The target was a metal-sensitive transcriptional regulator from Actinomycetes, or possibly one domain of it. The site was a largely helical surface, where leucines, valines and a methionine lay among charged and polar side chains.

Target sequence: MPEKKRYLARLKRIEGQVRGVHRMVDEDEYCIDVLTQITAVQSALKGVALALLDDHMQHCVLHAAQQGGDEAVEKLDEVSAAVARLVK

Starting binder, a 65-residue minibinder with two helices at the interface: MEKEEEKERLKRRIKKIYERESRLLEKLKEFIEEGDDDDEDKEFEIRLYFILKRFLKVLKRILEQ

Predicted structure:
Amino acid sequence: MPEKKRYLARLKRIEGQVRGVHRMVDEDEYCIDVLTQITAVQSALKGVALALLDDHMQHCVLHAAQQGGDEAVEKLDEVSAAVARLVK
Amino acid sequence: MEKEEEKERLKRRIKKIYERESRLLEKLKEFIEEGDDDDEDKEFEIRLYFILKRFLKVLKRILEQ
């Protein structure tokens, strides 16, 4: 799971960004600057979400192409449902 | 013989997934075309569009086997 370390590192960085936003509010920093940093956190989380989705889709598709079976189809259906939630 | 029937049953299920994902892809395309060029959500939608497009391409190849 070499990708796991990358995901954890990115999430750790995002944790730091959220702590930064908390500090900015606590110190009464200008609200537009706080909103800018919140937007940066949102973008970073969206990037992780897309990377996770893309990685999982590739694994599910490869599994279905190699083995087939009901389990493979169920995993493809799960991916489809996750995509549907993201499209809204 | 039963193995071939099972393969065709699974292909019908995959075909339903393909059709649903195709509709989602078109919906995403409409969102991207209607969205403001400066909207940060547009970048997310574009990236998701290409991920989904790749997904559909491979599903189609499975169905053609």

All structures and effects on binding here came from computation, not experiment. Each mutant was a variant of the running best, the top binder up to that point, and was compared with it.

## Mutant 1

The binder's mutations were arginine 20 to phenylalanine, isoleucine 51 to phenylalanine and valine 58 to proline. Arg20 had bonded to target Asp77 and Ser80, Ile51 had rested on target Leu50, Asp54 and Met57, and Val58 on target Val61.

The prediction for this trio was that binding was far down, and the model could not place the binder reliably. Proline disrupts helices, making it a likely suspect, though no mutation was tested alone.

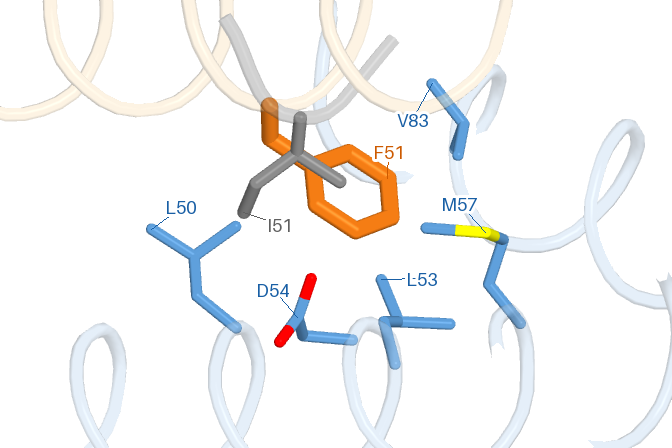
Isoleucine 51 to phenylalanine near target Leu50, Asp54 and Met57, with the old side chain gray, the new one orange and target residues blue. The close-ups each come from a single predicted structure, whose polar contacts are dashed; a bond that most other predictions lack is treated as absent in the text.

## Mutant 2

Next came glutamate 6 to lysine, phenylalanine 44 to leucine and isoleucine 51 to leucine. Glu6 had sat near the like-charged target Asp70, Phe44 against target Lys46, Leu50 and Leu86, and Ile51 against the patch around target Met57.

Predicted binding was greatly diminished, with no trustworthy arrangement of the complex. Lost packing may have outweighed any relief of charge repulsion, but there were no contacts to check.

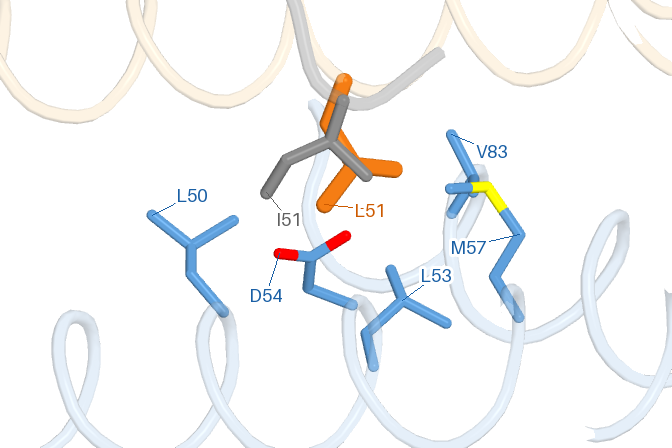
Isoleucine 51 to leucine, with target Leu50, Asp54 and Met57.

## Mutant 3

On the first helix, the mutations were glutamate 21 to asparagine and phenylalanine 31 to serine. Glu21 had hydrogen-bonded to target Ser80, and Phe31 had leaned on target Val87.

Modelled binding went up, and this became the running best. Asn21 kept the hydrogen bond without the charge, while Ser31 made no lasting contact. The contacts did not explain the gain.

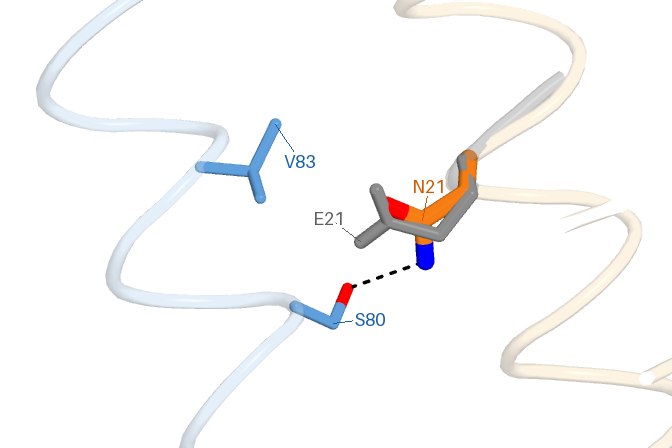
Glutamate 21 to asparagine, with target Ser80 and Val83.

## Mutant 4

This mutant combined leucine 10 to arginine, isoleucine 51 to phenylalanine and leucine 52 to isoleucine. Leu10 had touched target Gly69, Asp70 and Val73; Ile51, target Leu50, Asp54 and Met57; and Leu52, target Val83.

Relative to the running best, the predicted interaction was stronger, and all three were carried forward. Arg10 kept the packing and formed a salt bridge to target Asp70, while binder Arg13 lost its own. Phe51 reached further, to target Leu53, Val79 and Val83, and Ile52 stayed on Val83. Fuller hydrophobic packing and the new charge pair could both have helped. Phe51 alone evidently had not doomed mutant 1.

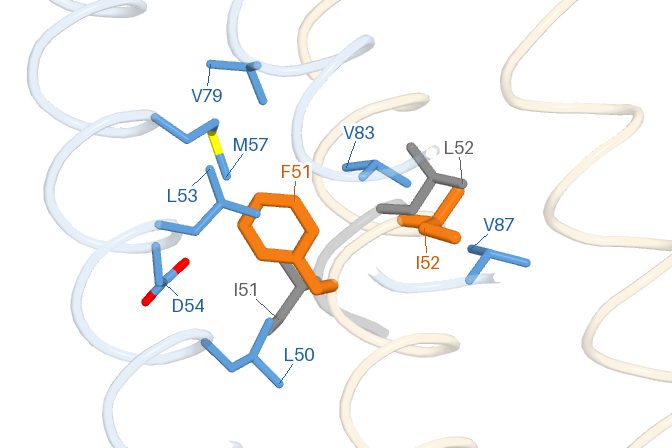
Isoleucine 51 to phenylalanine and leucine 52 to isoleucine, with target Leu53, Met57, Val79 and Val83.

## Mutant 5

The mutations were glutamate 40 to glutamine and isoleucine 52 to threonine, at residues that had touched target Thr39 and Val83, respectively.

Swapping them in left the binder about equally good by prediction, so neither was kept. Gln40 hydrogen-bonded to target Ser43, while the smaller, more polar Thr52 only grazed target Val83. A small gain may have offset a small loss.

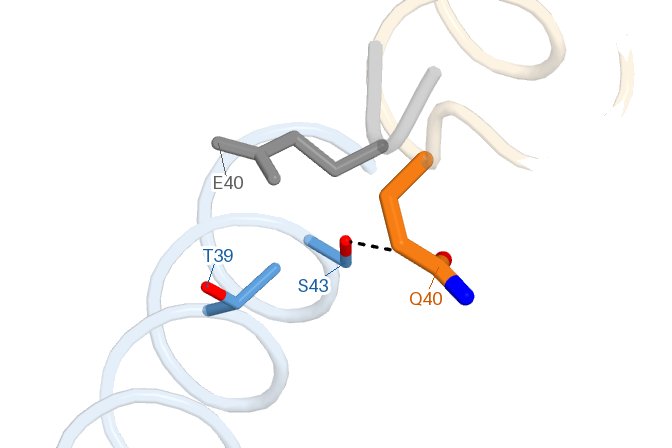
Glutamate 40 to glutamine, with target Thr39 and Ser43.

## Mutant 6

Here the binder took phenylalanine 44 to glutamine and arginine 54 to isoleucine. Phe44 had covered target Lys46, Leu50 and Leu86, and Arg54 had formed a salt bridge with target Asp54.

The computed call was that binding was down. Gln44 hydrogen-bonded to the backbone of target Ser43 but lost Leu86, and Ile54 merely brushed target Met57. Salt bridges from binder Arg9 and Asp41 also disappeared. Losing either the ring or the polar partner for target Asp54 could have been responsible.

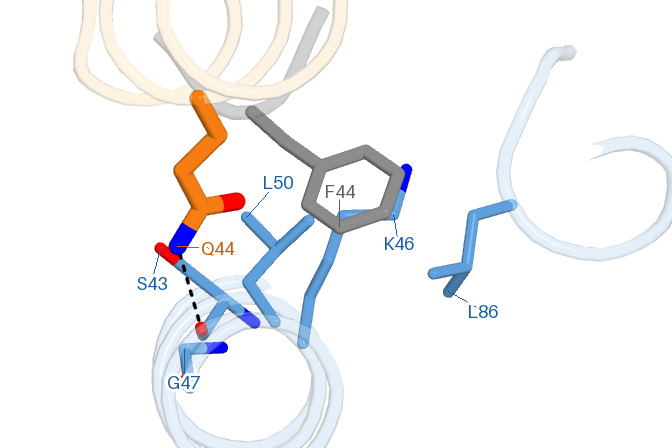
Phenylalanine 44 to glutamine, with target Ser43, Lys46, Leu50 and Leu86.

## Mutant 7

This one carried isoleucine 17 to leucine, arginine 47 to histidine and isoleucine 62 to methionine. Ile17 had lain against target Leu76 and Asp77, Arg47 had skimmed target Leu50, and Ile62 had met target Leu76.

Predicted binding was essentially unaffected, and the running best stood. Leu17 and Met62 preserved the old contacts, suggesting that similar greasy side chains would serve. His47 settled on target Leu50 and hydrogen-bonded to target Asp54, without net benefit.

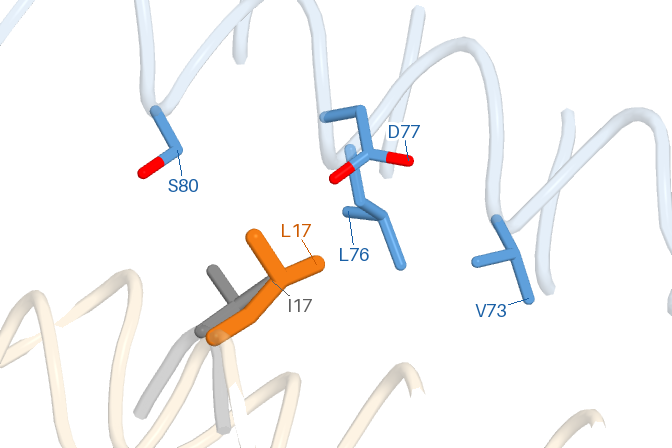
Isoleucine 17 to leucine, with target Leu76 and Asp77.

## Mutant 8

The mutations were phenylalanine 44 to tyrosine, at the contact with target Lys46, Leu50 and Leu86, and arginine 54 to glutamine, at the salt bridge with target Asp54.

Modelled binding stayed put, and neither was adopted. Tyr44 still covered target Lys46 and Leu50 and hydrogen-bonded to the backbone of Leu86. Gln54 lay against target Met57. The salt bridge thus looked dispensable, at least with a ring at binder position 44 and a polar residue at 54.

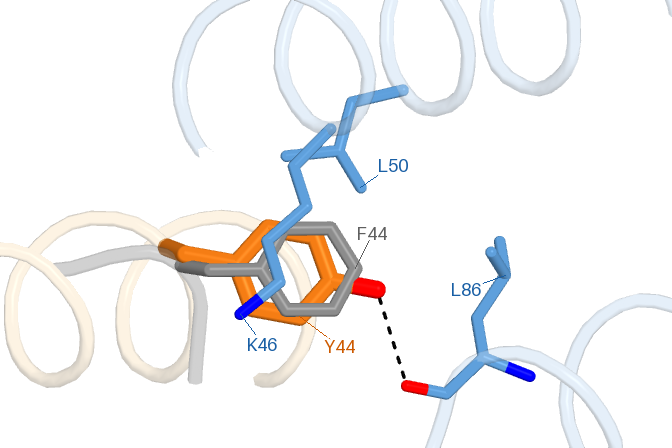
Phenylalanine 44 to tyrosine, with target Lys46, Leu50 and Leu86.

## Mutant 9

This mutant paired arginine 13 to methionine with leucine 48 to lysine. Arg13 had touched target Val73 and formed a salt bridge with target Glu74. Leu48 had nestled against target Leu86 and Val87.

Compared with the running best, the predicted interaction was far weaker. Met13 kept only target Val73. Lys48 lay between target Leu50 and Leu86, and binder Phe44 lost its hold on Leu86. Putting a charge among leucines was probably costly, though the lost salt bridge may have contributed.

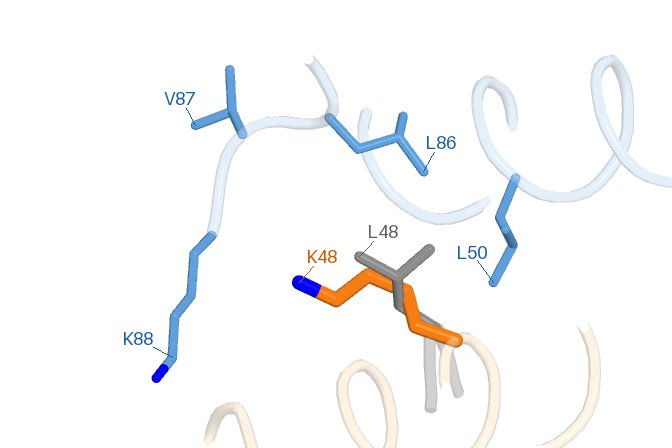
Leucine 48 to lysine, with target Leu50, Leu86 and Val87.

## Mutant 10

Next were arginine 20 to alanine and aspartate 41 to phenylalanine. Arg20 had bonded to target Asp77 and Ser80, and Asp41 had paired with target Lys46.

The swaps left an equally good binder in the model and were not retained. Ala20 had no stable contact, while Phe41 lay against target Lys46. These salt bridges may have been worth little, as is common where water competes for charges.

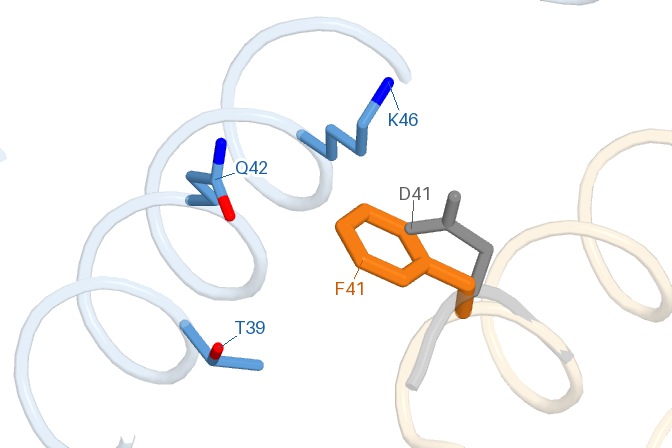
Aspartate 41 to phenylalanine, with target Thr39, Gln42 and Lys46.

## Mutant 11

The mutations were glutamate 2 to serine and serine 22 to lysine. Neither original residue had consistently touched the target.

The predicted call was flat, so the running best stayed. The replacements made no steady contact either, which likely explained the indifference.

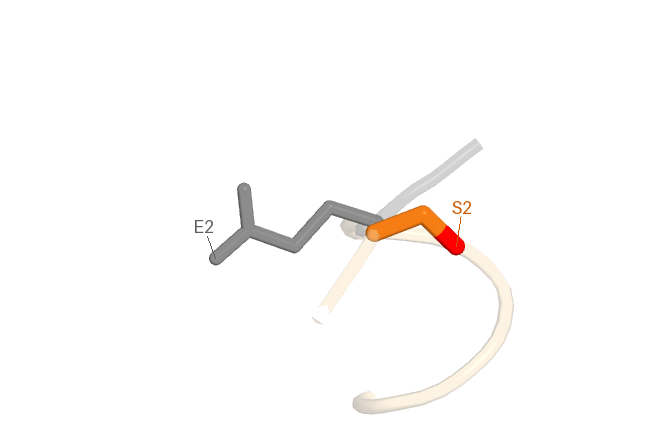
Glutamate 2 to serine, with the old binder laid onto the new pose and no target residue close enough to draw.

## Mutant 12

This mutant had arginine 10 to histidine and isoleucine 52 to tyrosine. Arg10 had lain across target Gly69, Asp70 and Val73, with a salt bridge to Asp70, and Ile52 had touched target Val83.

Computed binding was sharply diminished. His10 kept the packing but traded the salt bridge for hydrogen bonds. Tyr52 still met target Val83, yet binder Leu24 lost target Ala84, and binder Phe44 and Leu48 lost target Leu86. The bulky ring may have pushed the surfaces apart, although its effect was not isolated.

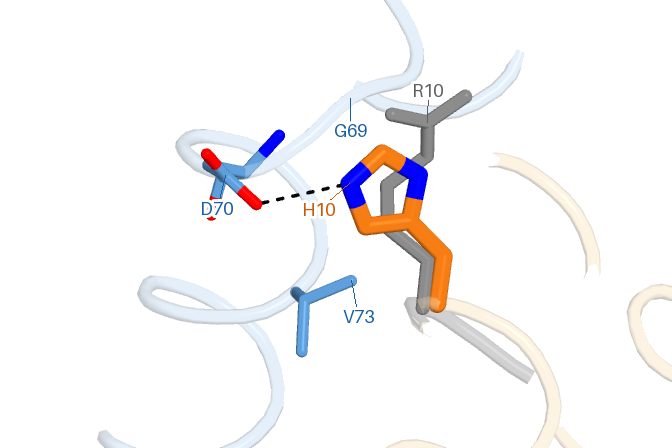
Arginine 10 to histidine, with target Gly69, Asp70 and Val73.

## Mutant 13

The mutations were arginine 47 to methionine, arginine 54 to leucine and arginine 61 to lysine. Arg47 had grazed target Leu50, Arg54 had paired with target Asp54, and Arg61 had no regular partner.

Predicted binding went down. Met47 rested on target Leu50 and Leu54 on target Met57, which binder Phe55 no longer touched; Lys61 stayed free. Together with mutants 6 and 8, this suggested that a polar side chain suited binder position 54 better than a greasy one, perhaps because of the nearby target aspartate.

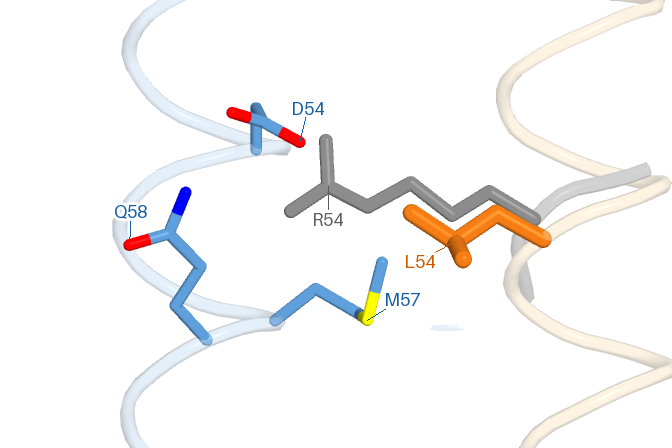
Arginine 54 to leucine, with target Asp54, Met57 and Gln58.

## Mutant 14

Here the mutations were leucine 28 to valine and valine 58 to isoleucine. In the running best, neither residue had a persistent target contact.

The modelled interaction was stronger, making this the new running best. Val28 reached target Val87, and the longer Ile58 reached target Met57. Binder Glu45 also gained a salt bridge to target Lys88, while binder Arg20 lost its bond to target Ser80. A snugger hydrophobic fit was a plausible reason, though neither mutation could be credited alone.

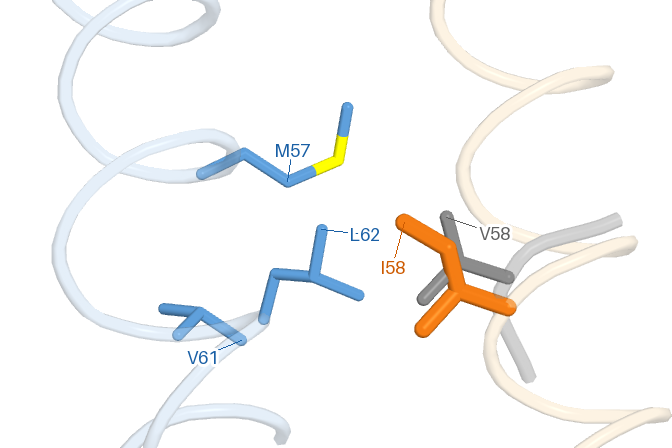
Valine 58 to isoleucine, with target Met57, Val61 and Leu62.

## Mutant 15

This mutant combined isoleucine 14 to leucine, arginine 47 to lysine and isoleucine 62 to leucine. Ile14 had touched target Val73 and Leu76, Arg47 had skimmed target Leu50, and Ile62 had met target Ala65 and Leu76.

The swaps left predicted binding about equal and were not kept. Leu14 held only target Val73, Lys47 still skimmed target Leu50, and Leu62 brushed target Ala64 and Leu76. Packing around target Leu76 apparently had some slack.

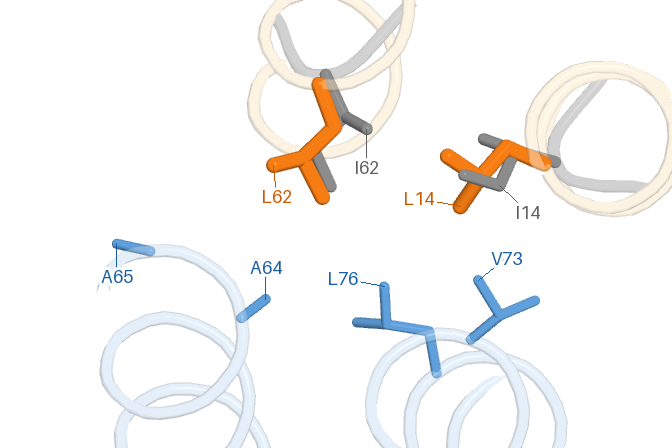
Isoleucine 14 to leucine and isoleucine 62 to leucine, with target Ala64, Ala65, Val73 and Leu76.

## Mutant 16

The mutations were isoleucine 14 to lysine and arginine 20 to tyrosine. Ile14 had contacted target Val73 and Leu76, while Arg20 by now only grazed target Ser80, Ala81 and Ala84.

The computed call was flat, leaving the running best unchanged. Lys14 kept target Val73, and Tyr20 lay on target Ala84. Lysine's carbon chain may have supplied the packing while its charge stayed in water.

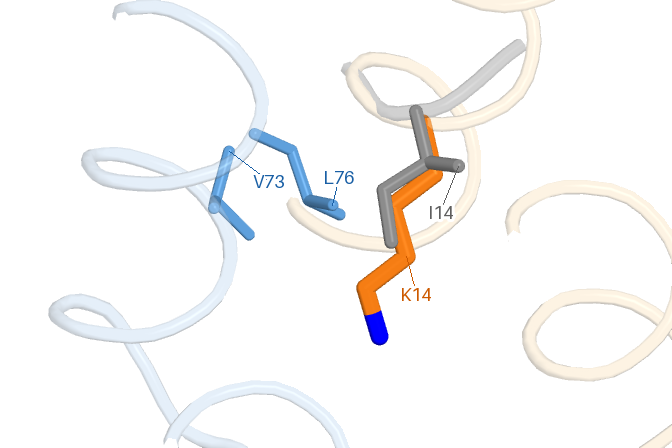
Isoleucine 14 to lysine, with target Val73 and Leu76.

## Mutant 17

This one carried lysine 27 to phenylalanine, phenylalanine 51 to tyrosine and isoleucine 62 to tryptophan. Lys27 had touched target Val87, Phe51 the patch around target Leu53, Met57 and Val83, and Ile62 target Ala65 and Leu76.

Predicted binding was heavily diminished. Phe27 met target Val87 and Lys88, and binder Glu45 lost its salt bridge to that lysine. Tyr51 hydrogen-bonded to the backbone of target Leu53 but left Leu50, and Trp62 touched target Ala64, Ala72 and Leu76. A hydroxyl in a greasy patch, or crowding from the added rings, could have been to blame.

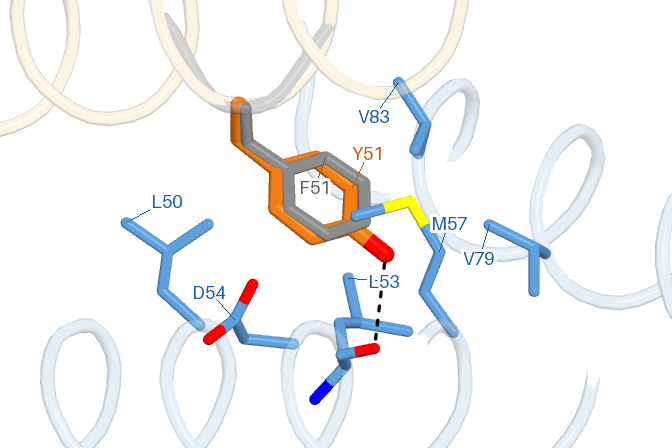
Phenylalanine 51 to tyrosine, with target Leu50, Leu53, Met57 and Val83.

## What the predictions favored

The overall best was mutant 14, which had a confidently modelled interface and was predicted to bind far better than the start. It carried Arg10, Asn21, Val28, Ser31, Phe51, Ile52 and Ile58.

Final sequence: MEKEEEKERRKRRIKKIYERNSRLLEKVKESIEEGDDDDEDKEFEIRLYFFIKRFLKILKRILEQ

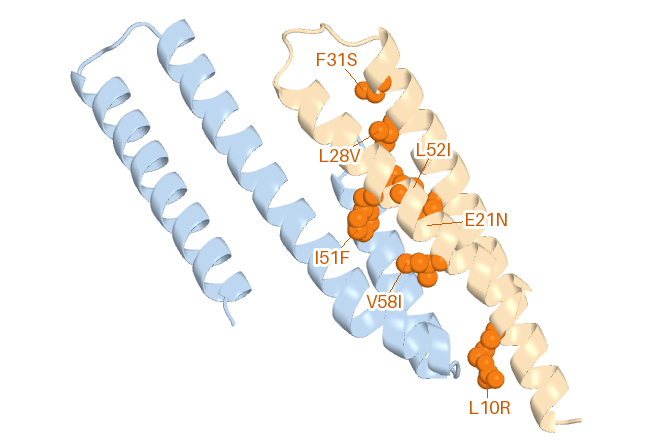
The final complex, with the target pale blue, the binder pale orange and side chains that differ from the start as orange spheres.

The predictions favored a hydrophobic face on the binder's second helix, covering the target from Leu50 and Met57 to Val83 and Leu86. That meant phenylalanine at binder position 51, a ring at 44, leucine at 48, a compact side chain at 52 and isoleucine at 58, with Phe55 alongside. On the first helix, the best design set Arg10 against target Asp70, Asn21 against target Ser80 and Val28 against target Val87. Binder position 54 appeared to prefer a polar residue, while 14, 20 and 41 tolerated quite different chemistry.

Since mutations always came in groups, the warnings were inferences. The predictions argued against proline within the helix, a charge at binder position 48, tyrosine at 51 or 52, and a purely greasy side chain facing target Asp54.